Q: The target is a bacterial DUF1858 domain-containing protein.

Target sequence: MEKEVITKNMVINDVIKKYPKTITVFSKFKVDACCGGGFSIEKTAGASGIDMNSLLTELNKVVAASGK

Starting antibody Fv, each chain numbered sequentially: VH: QVQLVQSGGEVKKPGASVKVSCKASGYTFEYFGISWVRQAPGQGLEWMGWISTEKGKANYEQKFQGRVTMTTDTSTGTAYMELRSLTSDDTAVYYCARGSGFPGFPPLEGINRVWGQGTTVTVSS VL: DIQLTQSPDSLAVSLGERATINCKSSQSLFDEDFDLYALAWYQQKPGQPPKLLIYWAETQFSGVPDRFSGSGSGTDFTLTISSLQAEDVAVYYCQQTYNYPVTFGGGTKVDIK

A: All structures and effects on binding here are model predictions, and none has been measured.

Q: What happens in the first round, with heavy-chain phenylalanine 32 to tyrosine and glycine 104 to leucine?

A: Predicted binding is about unchanged, so the starting design remains the reference. Heavy-chain Phe32 rests on the target's Gly36, while Gly104 has no steady contact. The variant cannot be placed confidently on the target, leaving the new side chains' roles uncertain.

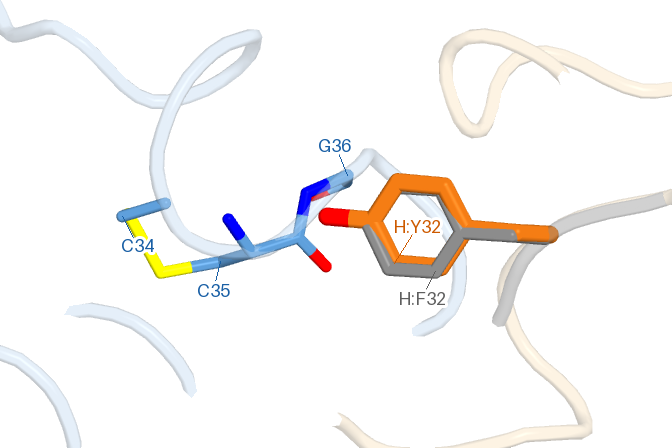
Heavy-chain phenylalanine 32 to tyrosine, overlaid on the earlier pose near target Cys34, Cys35 and Gly36, with the old side chain gray, the new orange and the target blue. In every panel, a dashed line is a polar contact in that particular model; the description keeps to bonds found in a majority of the models.

Q: And light-chain phenylalanine 34 to leucine with tryptophan 56 to tyrosine?

A: The predicted effect is neutral, and neither is kept. Both original rings touch the target's Ile23, with light-chain Phe34 also covering Ile16 and Pro20. The leucine retains only Ile23, while the tyrosine lies against target Asp32 and hydrogen-bonds to it. That bond may offset the lost hydrophobic contact.

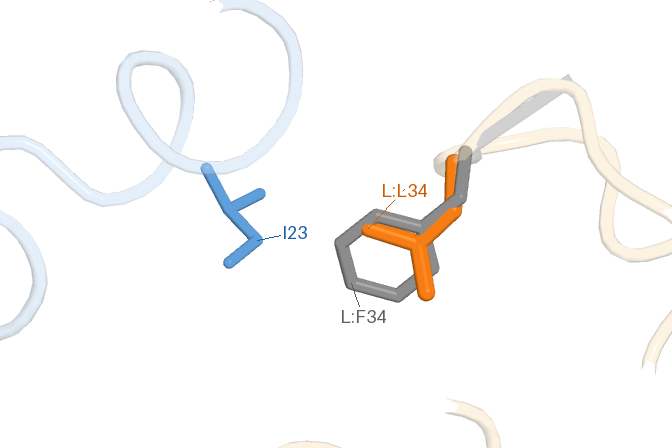
Light-chain phenylalanine 34 to leucine beside target Ile23, with the old binder overlaid on the new pose.

Q: What about heavy-chain glycine 101 to isoleucine and proline 103 to valine?

A: Predicted binding stays level, and the reference stands. Heavy-chain Gly101 forms a backbone-to-backbone hydrogen bond with target Gly37. Isoleucine instead makes a backbone hydrogen bond to Asn13 and touches Val31, Asp32, Gly36 and Gly37, but heavy-chain Phe102 loses Gly37. Position 103 only grazes Asn13 either way. This looks like an even trade.

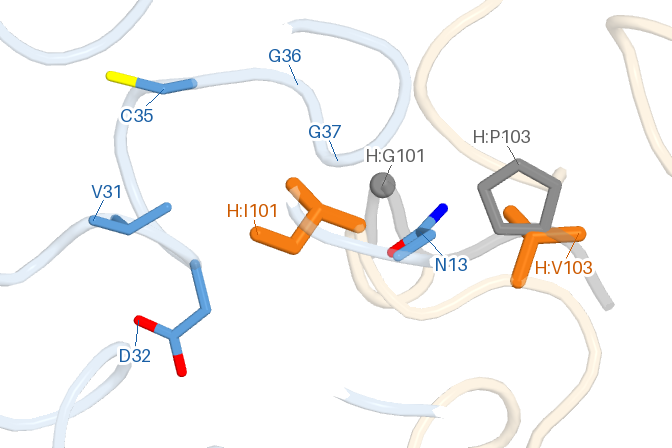
Heavy-chain glycine 101 to isoleucine and proline 103 to valine, with target Asn13, Val31, Asp32 and Cys35 to Gly37.

Q: Suppose heavy-chain proline 103 to valine comes with asparagine 112 to leucine and light-chain threonine 97 to serine?

A: The modelled interface is no better or worse, so these are dropped. The valine again brushes target Asn13, and the other positions stay out of steady contact. Light-chain Asp33 gains a backbone hydrogen bond to target Lys21, without evident benefit.

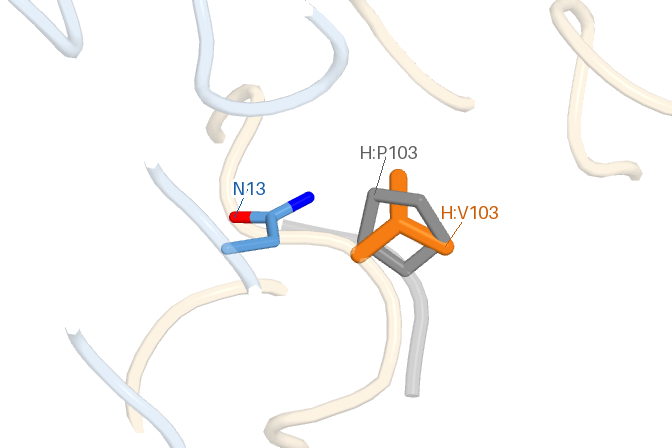
Heavy-chain proline 103 to valine near target Asn13.

Q: How do heavy-chain proline 107 to lysine, glutamate 109 to serine and light-chain alanine 38 to phenylalanine fare?

A: The modelled interface improves greatly, and this becomes the reference. None of these positions steadily touches the target, before or after. Elsewhere, heavy-chain Tyr31 gains target Gly36, light-chain Asp33 makes a backbone hydrogen bond to target Lys21, and light-chain Asp35 settles against that lysine. The edits may reshape or support the binding loops, though no single one can be credited.

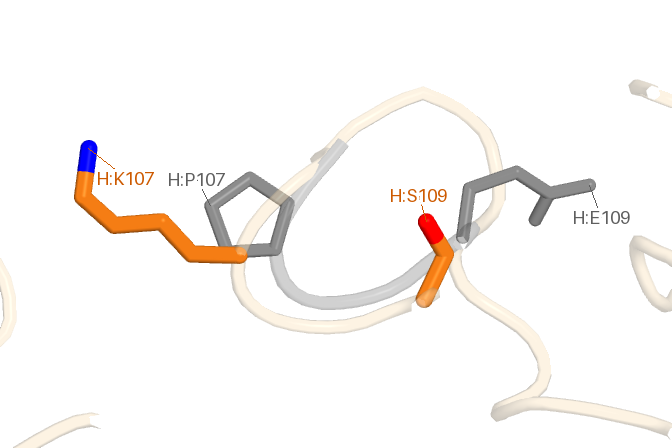
Heavy-chain proline 107 to lysine and glutamate 109 to serine, with no target residue close enough to draw.

Q: What comes of heavy-chain tyrosine 31 to glutamine and light-chain tryptophan 56 to alanine?

A: Predicted binding is sharply reduced, and both are discarded. In the reference, the tyrosine covers the target's Cys35, Gly36 and Phe39, and the tryptophan spans Ile23, Thr24 and Ser27. No reliable pose emerges for the variant. Removing broad aromatic surfaces from both patches plausibly costs too much packing.

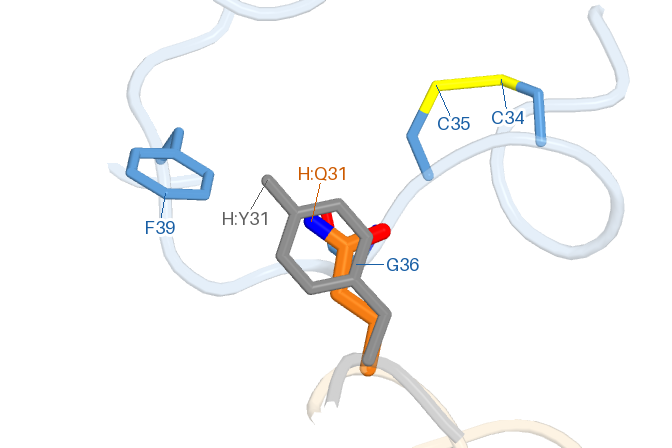
Heavy-chain tyrosine 31 to glutamine, overlaid on the earlier pose by target Cys34, Cys35, Gly36 and Phe39.

Q: And heavy-chain phenylalanine 102 to methionine, with light-chain aspartate 33 to isoleucine and tyrosine 55 to arginine?

A: The predicted effect is strongly negative, so the reference holds. Heavy-chain Phe102 nestles among target Ile16, Ile23, Val31, Asp32 and Gly37. Light-chain Asp33 meets Pro20 and Lys21, and the framework residue Tyr55 hydrogen-bonds to Ser27. The variant's placement is uncertain, but flexible methionine may fill that largely hydrophobic site less well than a rigid ring.

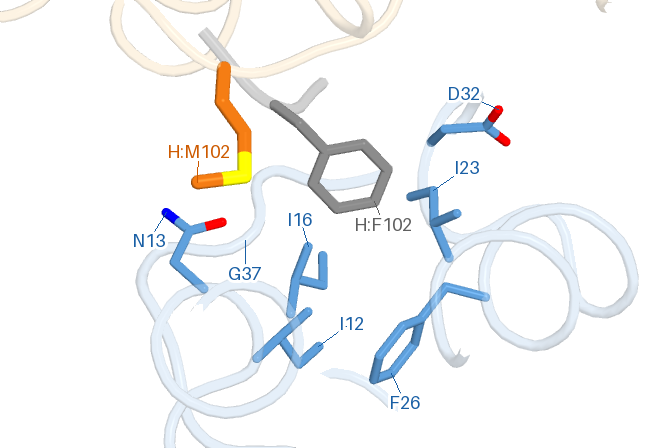
Heavy-chain phenylalanine 102 to methionine, overlaid on the earlier pose among target residues including Ile16, Ile23 and Asp32.

Q: Next, heavy-chain arginine 98 to tryptophan and light-chain tryptophan 56 to threonine?

A: This pair is predicted to diminish binding severely and is set aside. The arginine only skims target Ala33, whereas the light-chain tryptophan lies along Ile23, Thr24 and Ser27. There is no trustworthy new pose. As in round six, a small residue at 56 probably cannot cover that helix, though the bulk added at 98 could also matter.

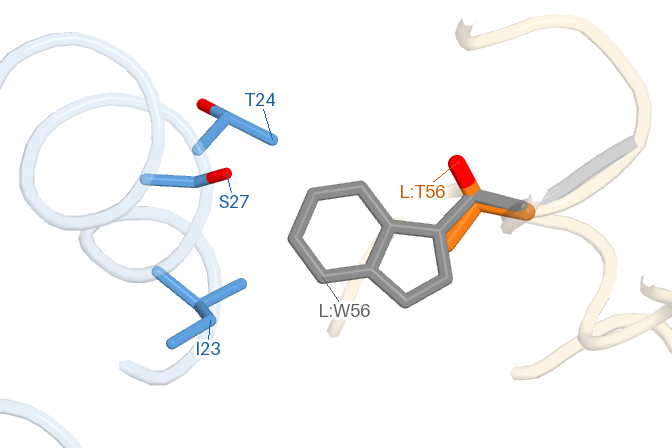
Light-chain tryptophan 56 to threonine, overlaid on the earlier pose beside target Ile23, Thr24 and Ser27.

Q: What about heavy-chain serine 100 to alanine and phenylalanine 105 to leucine, plus light-chain phenylalanine 34 to leucine?

A: The modelled interface deteriorates badly, and nothing carries forward. Heavy-chain Ser100 hardly reaches target Asp32, but Phe105 sits on Asn13, Ile16 and Lys17, and light-chain Phe34 on Pro20 and Ile23. The variant has no dependable pose. Leucine 34 was tolerated in round two, which casts some suspicion on 105, although the background differs.

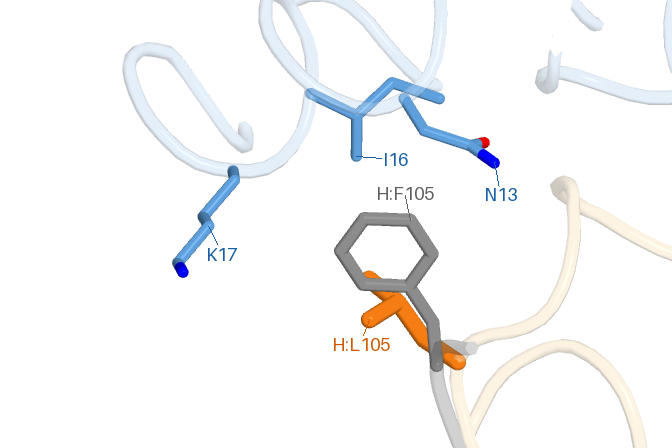
Heavy-chain phenylalanine 105 to leucine, overlaid on the earlier pose by target Asn13, Ile16 and Lys17.

Q: Take heavy-chain tyrosine 31 to aspartate, glycine 101 to leucine and light-chain aspartate 33 to glutamine. What follows?

A: Predicted binding is reduced, so the reference stays. The short, charged aspartate gives up target Cys35 and Phe39 and only grazes Gly36. Leucine 101 touches target Asp32 and Cys35 but lacks glycine's backbone bonds to Asp32 and Gly37. Glutamine 33 keeps Pro20, yet both it and light-chain Glu32 lose backbone bonds to target Lys21. The new packing apparently cannot repay these losses.

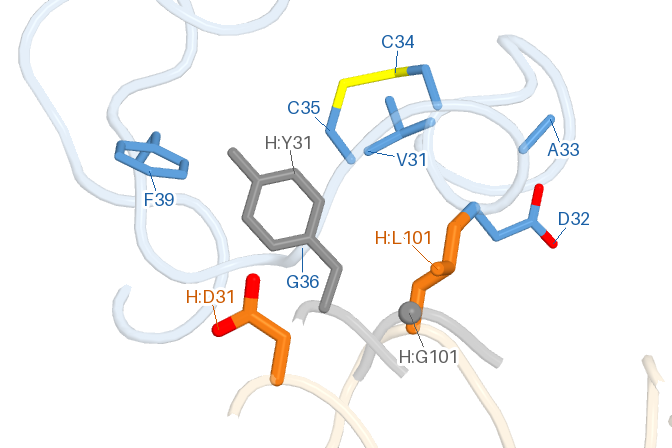
Heavy-chain glycine 101 to leucine and tyrosine 31 to aspartate, with target Val31 to Gly36 and Phe39.

Q: And heavy-chain tyrosine 31 to arginine with light-chain tyrosine 55 to methionine?

A: Predicted binding is essentially unchanged, and neither is adopted. Arginine keeps target Phe39, perhaps because its long chain and flat tip can lie against a ring. Methionine loses the hydrogen bond to target Ser27, and the light-chain backbone bonds to Lys21 disappear, while heavy-chain Phe32 picks up target Asp32. Those hydrogen bonds seem dispensable here.

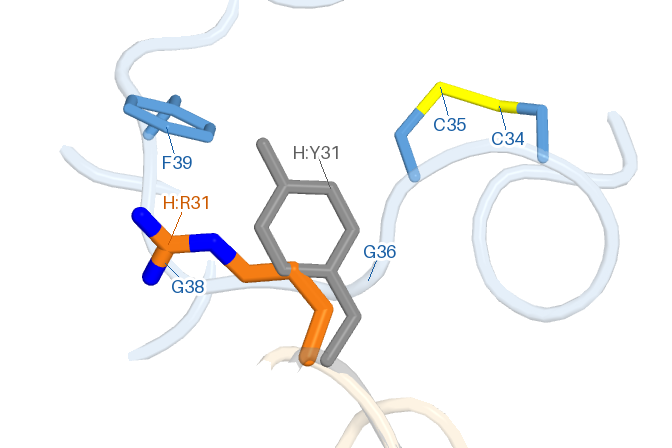
Heavy-chain tyrosine 31 to arginine near target Cys34, Cys35, Gly36, Gly38 and Phe39.

Q: How about heavy-chain glycine 101 to tyrosine, leucine 108 to isoleucine and light-chain leucine 36 to proline?

A: They are predicted to diminish binding greatly and are dropped. The glycine's backbone bonds to target Asp32 and Gly37, while heavy-chain Leu108 touches Ile23 and light-chain Leu36 touches Thr24. With no credible new pose, the cause is unclear. Tyrosine might crowd that close approach, or proline might distort the light-chain loop.

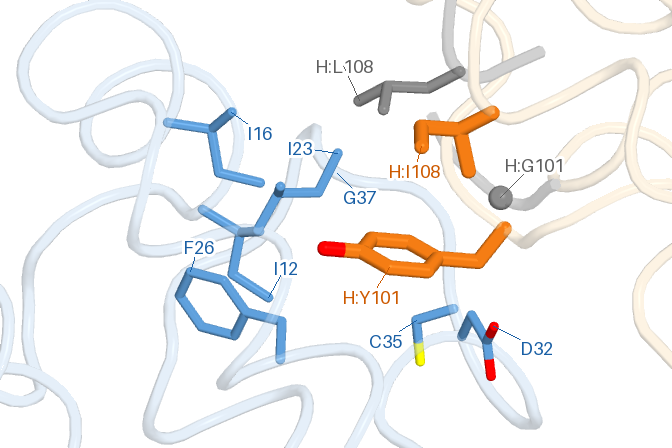
Heavy-chain glycine 101 to tyrosine and leucine 108 to isoleucine, with target residues including Ile23, Asp32 and Gly37.

Q: What of heavy-chain glycine 101 to leucine, phenylalanine 102 to valine and light-chain leucine 36 to serine?

A: A large negative effect is predicted, leaving the reference in place. The edits affect the backbone pairing with target Asp32 and Gly37, the ring against Ile16 and Ile23, and the contact with Thr24. The pose is unresolved, but valine is probably too short to replace that ring.

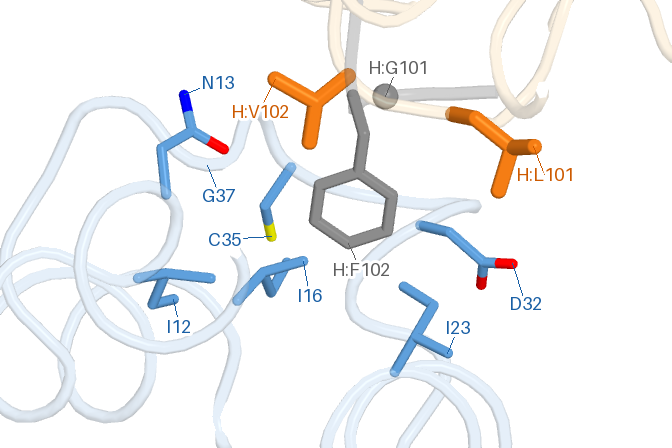
Heavy-chain phenylalanine 102 to valine and glycine 101 to leucine, overlaid on the earlier pose near target Ile16, Ile23, Asp32 and Gly37.

Q: And heavy-chain serine 100 to proline with leucine 108 to arginine?

A: Predicted binding is much reduced, and both are discarded. The pose shifts: proline meets target Cys35 where serine skimmed Asp32, and arginine loses leucine's hold on Ile23. Heavy-chain Phe32 and Gly101 also gain Cys35, and light-chain Phe34 gains Ile16. However, heavy-chain Tyr31 leaves Gly36, and Phe102 leaves Ile16 and Ile23. The new contacts seem poor compensation for that hydrophobic anchor.

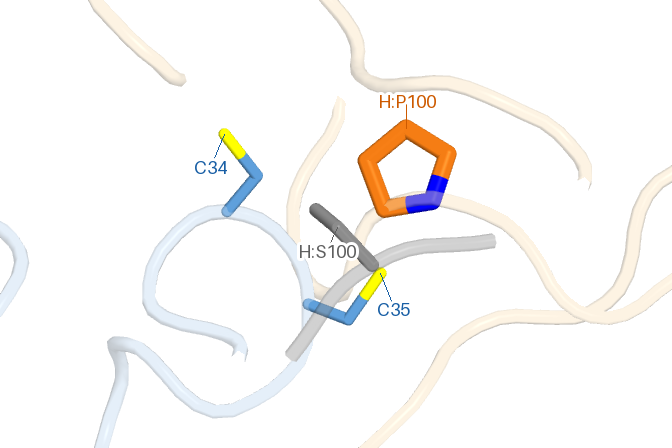
Heavy-chain serine 100 to proline by target Cys34 and Cys35, with the old binder overlaid on the new pose.

Q: What happens with heavy-chain glycine 104 to leucine and light-chain glutamate 58 to lysine?

A: The pair is predicted to boost binding and becomes the reference. Leucine reaches target Asn13, where glycine had no steady contact. Position 58 remains off the target, and light-chain Glu32 loses its backbone bond to Lys21. The added packing may help, but leucine 104 brought no gain with a different partner in round one, so credit stays with the pair.

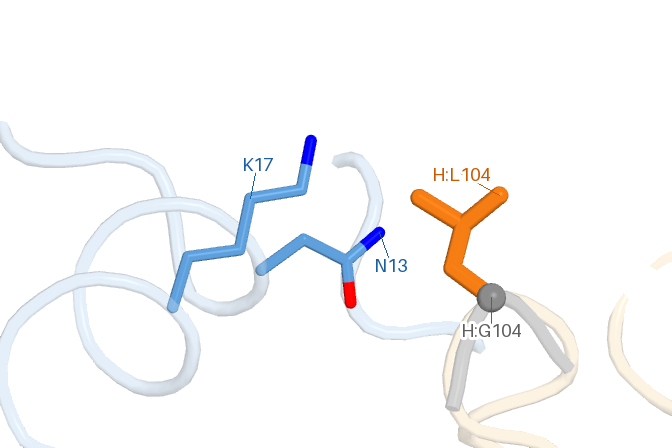
Heavy-chain glycine 104 to leucine beside target Asn13 and Lys17.

Q: Then heavy-chain phenylalanine 32 to tryptophan, leucine 104 to aspartate and light-chain tyrosine 55 to histidine?

A: The modelled interface deteriorates, so these are not kept. Tryptophan adds target Asp32 and Cys35 to phenylalanine's Ala33 and Cys34. But aspartate scarcely touches Asn13, and histidine loses the Ser27 hydrogen bond. Heavy-chain Tyr31 also loses target Gly36, Gly101 its bond to Asp32, and Phe102 its contact with Ile12. The bigger ring may unseat its neighbours.

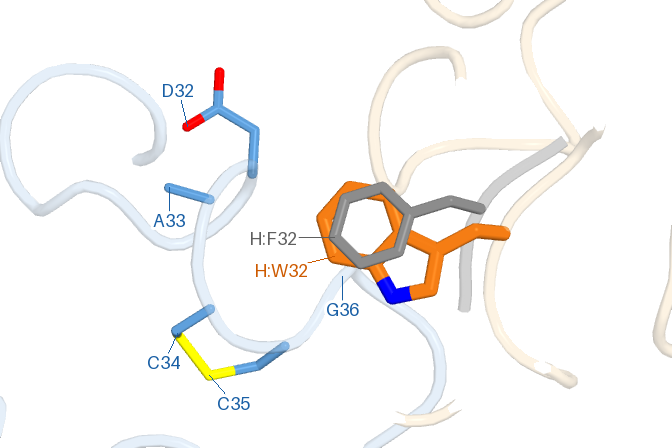
Heavy-chain phenylalanine 32 to tryptophan against target Asp32 to Gly36.

Q: And heavy-chain phenylalanine 32 to tyrosine, with light-chain aspartate 33 to glutamate and aspartate 35 to tyrosine?

A: The predicted effect is negative, and the reference is retained. Heavy-chain Tyr32 trades target Ala33 and Cys34 for packing on Asp32 and a hydrogen bond to its backbone. The light-chain replacements keep Pro20 and Lys21, respectively. Heavy-chain Tyr31, Gly101 and Phe102 suffer the same losses as in the previous round, hinting that extra bulk at 32 disturbs this pose.

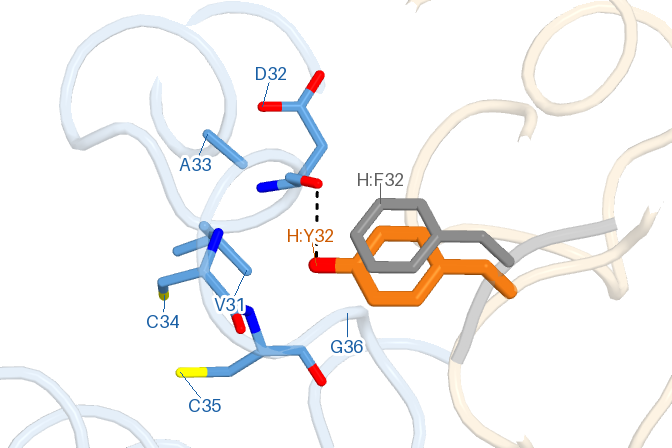
Heavy-chain phenylalanine 32 to tyrosine against target Val31 to Gly36.

Q: What about heavy-chain tyrosine 31 to tryptophan, phenylalanine 102 to isoleucine and leucine 108 to alanine?

A: Predicted binding is reduced, and the edits are dropped. Tryptophan preserves tyrosine's contacts. Isoleucine keeps target Ile16 and Asp32 but loses Ile12, Ile23, Phe26, Val31 and Gly37, and alanine hardly reaches Ile23. Heavy-chain Pro103 gains target Asn13, but Leu104 and Phe105 lose it, and Phe105 also leaves Ile16. The smaller side chains probably underfill the hydrophobic site.

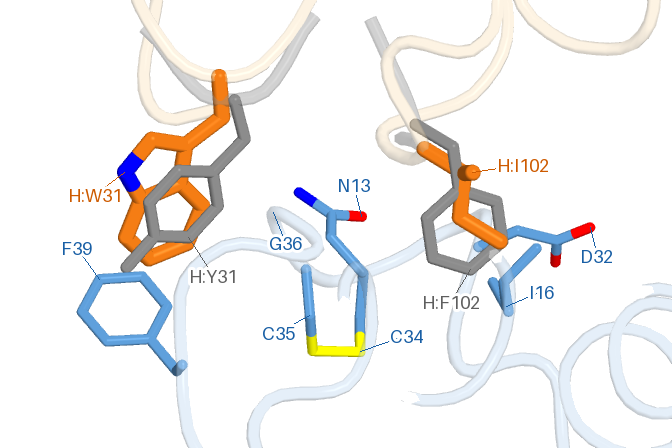
Heavy-chain phenylalanine 102 to isoleucine and tyrosine 31 to tryptophan, with target residues including Ile16, Asp32, Cys35 and Phe39.

Q: Which design is best overall?

A: The reference from round fifteen, whose predicted binding is greatly improved over the start, with a confidently modelled interface. It carries heavy-chain Leu104, Lys107 and Ser109, and light-chain Phe38 and Lys58.

Final sequence: VH: QVQLVQSGGEVKKPGASVKVSCKASGYTFEYFGISWVRQAPGQGLEWMGWISTEKGKANYEQKFQGRVTMTTDTSTGTAYMELRSLTSDDTAVYYCARGSGFPLFPKLSGINRVWGQGTTVTVSS VL: DIQLTQSPDSLAVSLGERATINCKSSQSLFDEDFDLYFLAWYQQKPGQPPKLLIYWAKTQFSGVPDRFSGSGSGTDFTLTISSLQAEDVAVYYCQQTYNYPVTFGGGTKVDIK

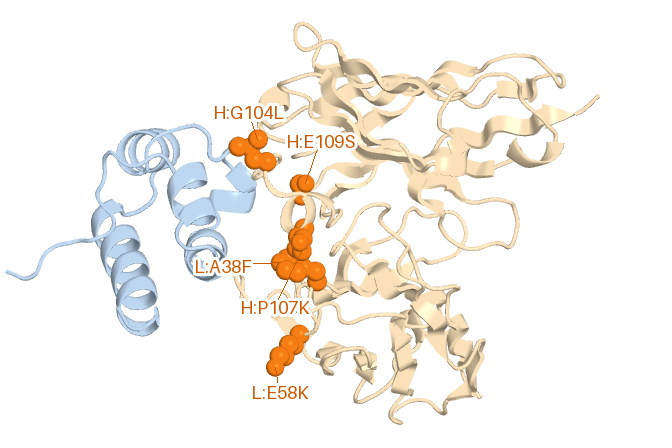
The whole final complex, with the target pale blue, the binder pale orange and side chains differing from the start as orange spheres.

Q: What does this target want from a binder?

A: The predictions favor a hydrophobic centre: heavy-chain Phe102 among target Ile12, Ile16, Ile23, Phe26 and Val31, with heavy-chain Leu108 and light-chain Phe34 and Trp56 also covering Ile23. Heavy-chain Leu104 and Phe105 extend the packing to Asn13. Target Asp32 takes a backbone bond from heavy-chain Gly101 and a salt bridge from Arg113. By target Cys35 and Phe39, heavy-chain 31 suits an aromatic ring or possibly arginine. The heavy-chain Lys107 and Ser109 with light-chain Phe38 are favored together, despite making no steady contact.

The predictions argue against shrinking heavy-chain 102, 105 or 108, placing small residues at light-chain 56, or enlarging heavy-chain Phe32 in the final pose. Glycine is the safest choice at heavy-chain 101, although isoleucine was tolerated early on. Because these edits came in combinations, each single-position preference remains an inference.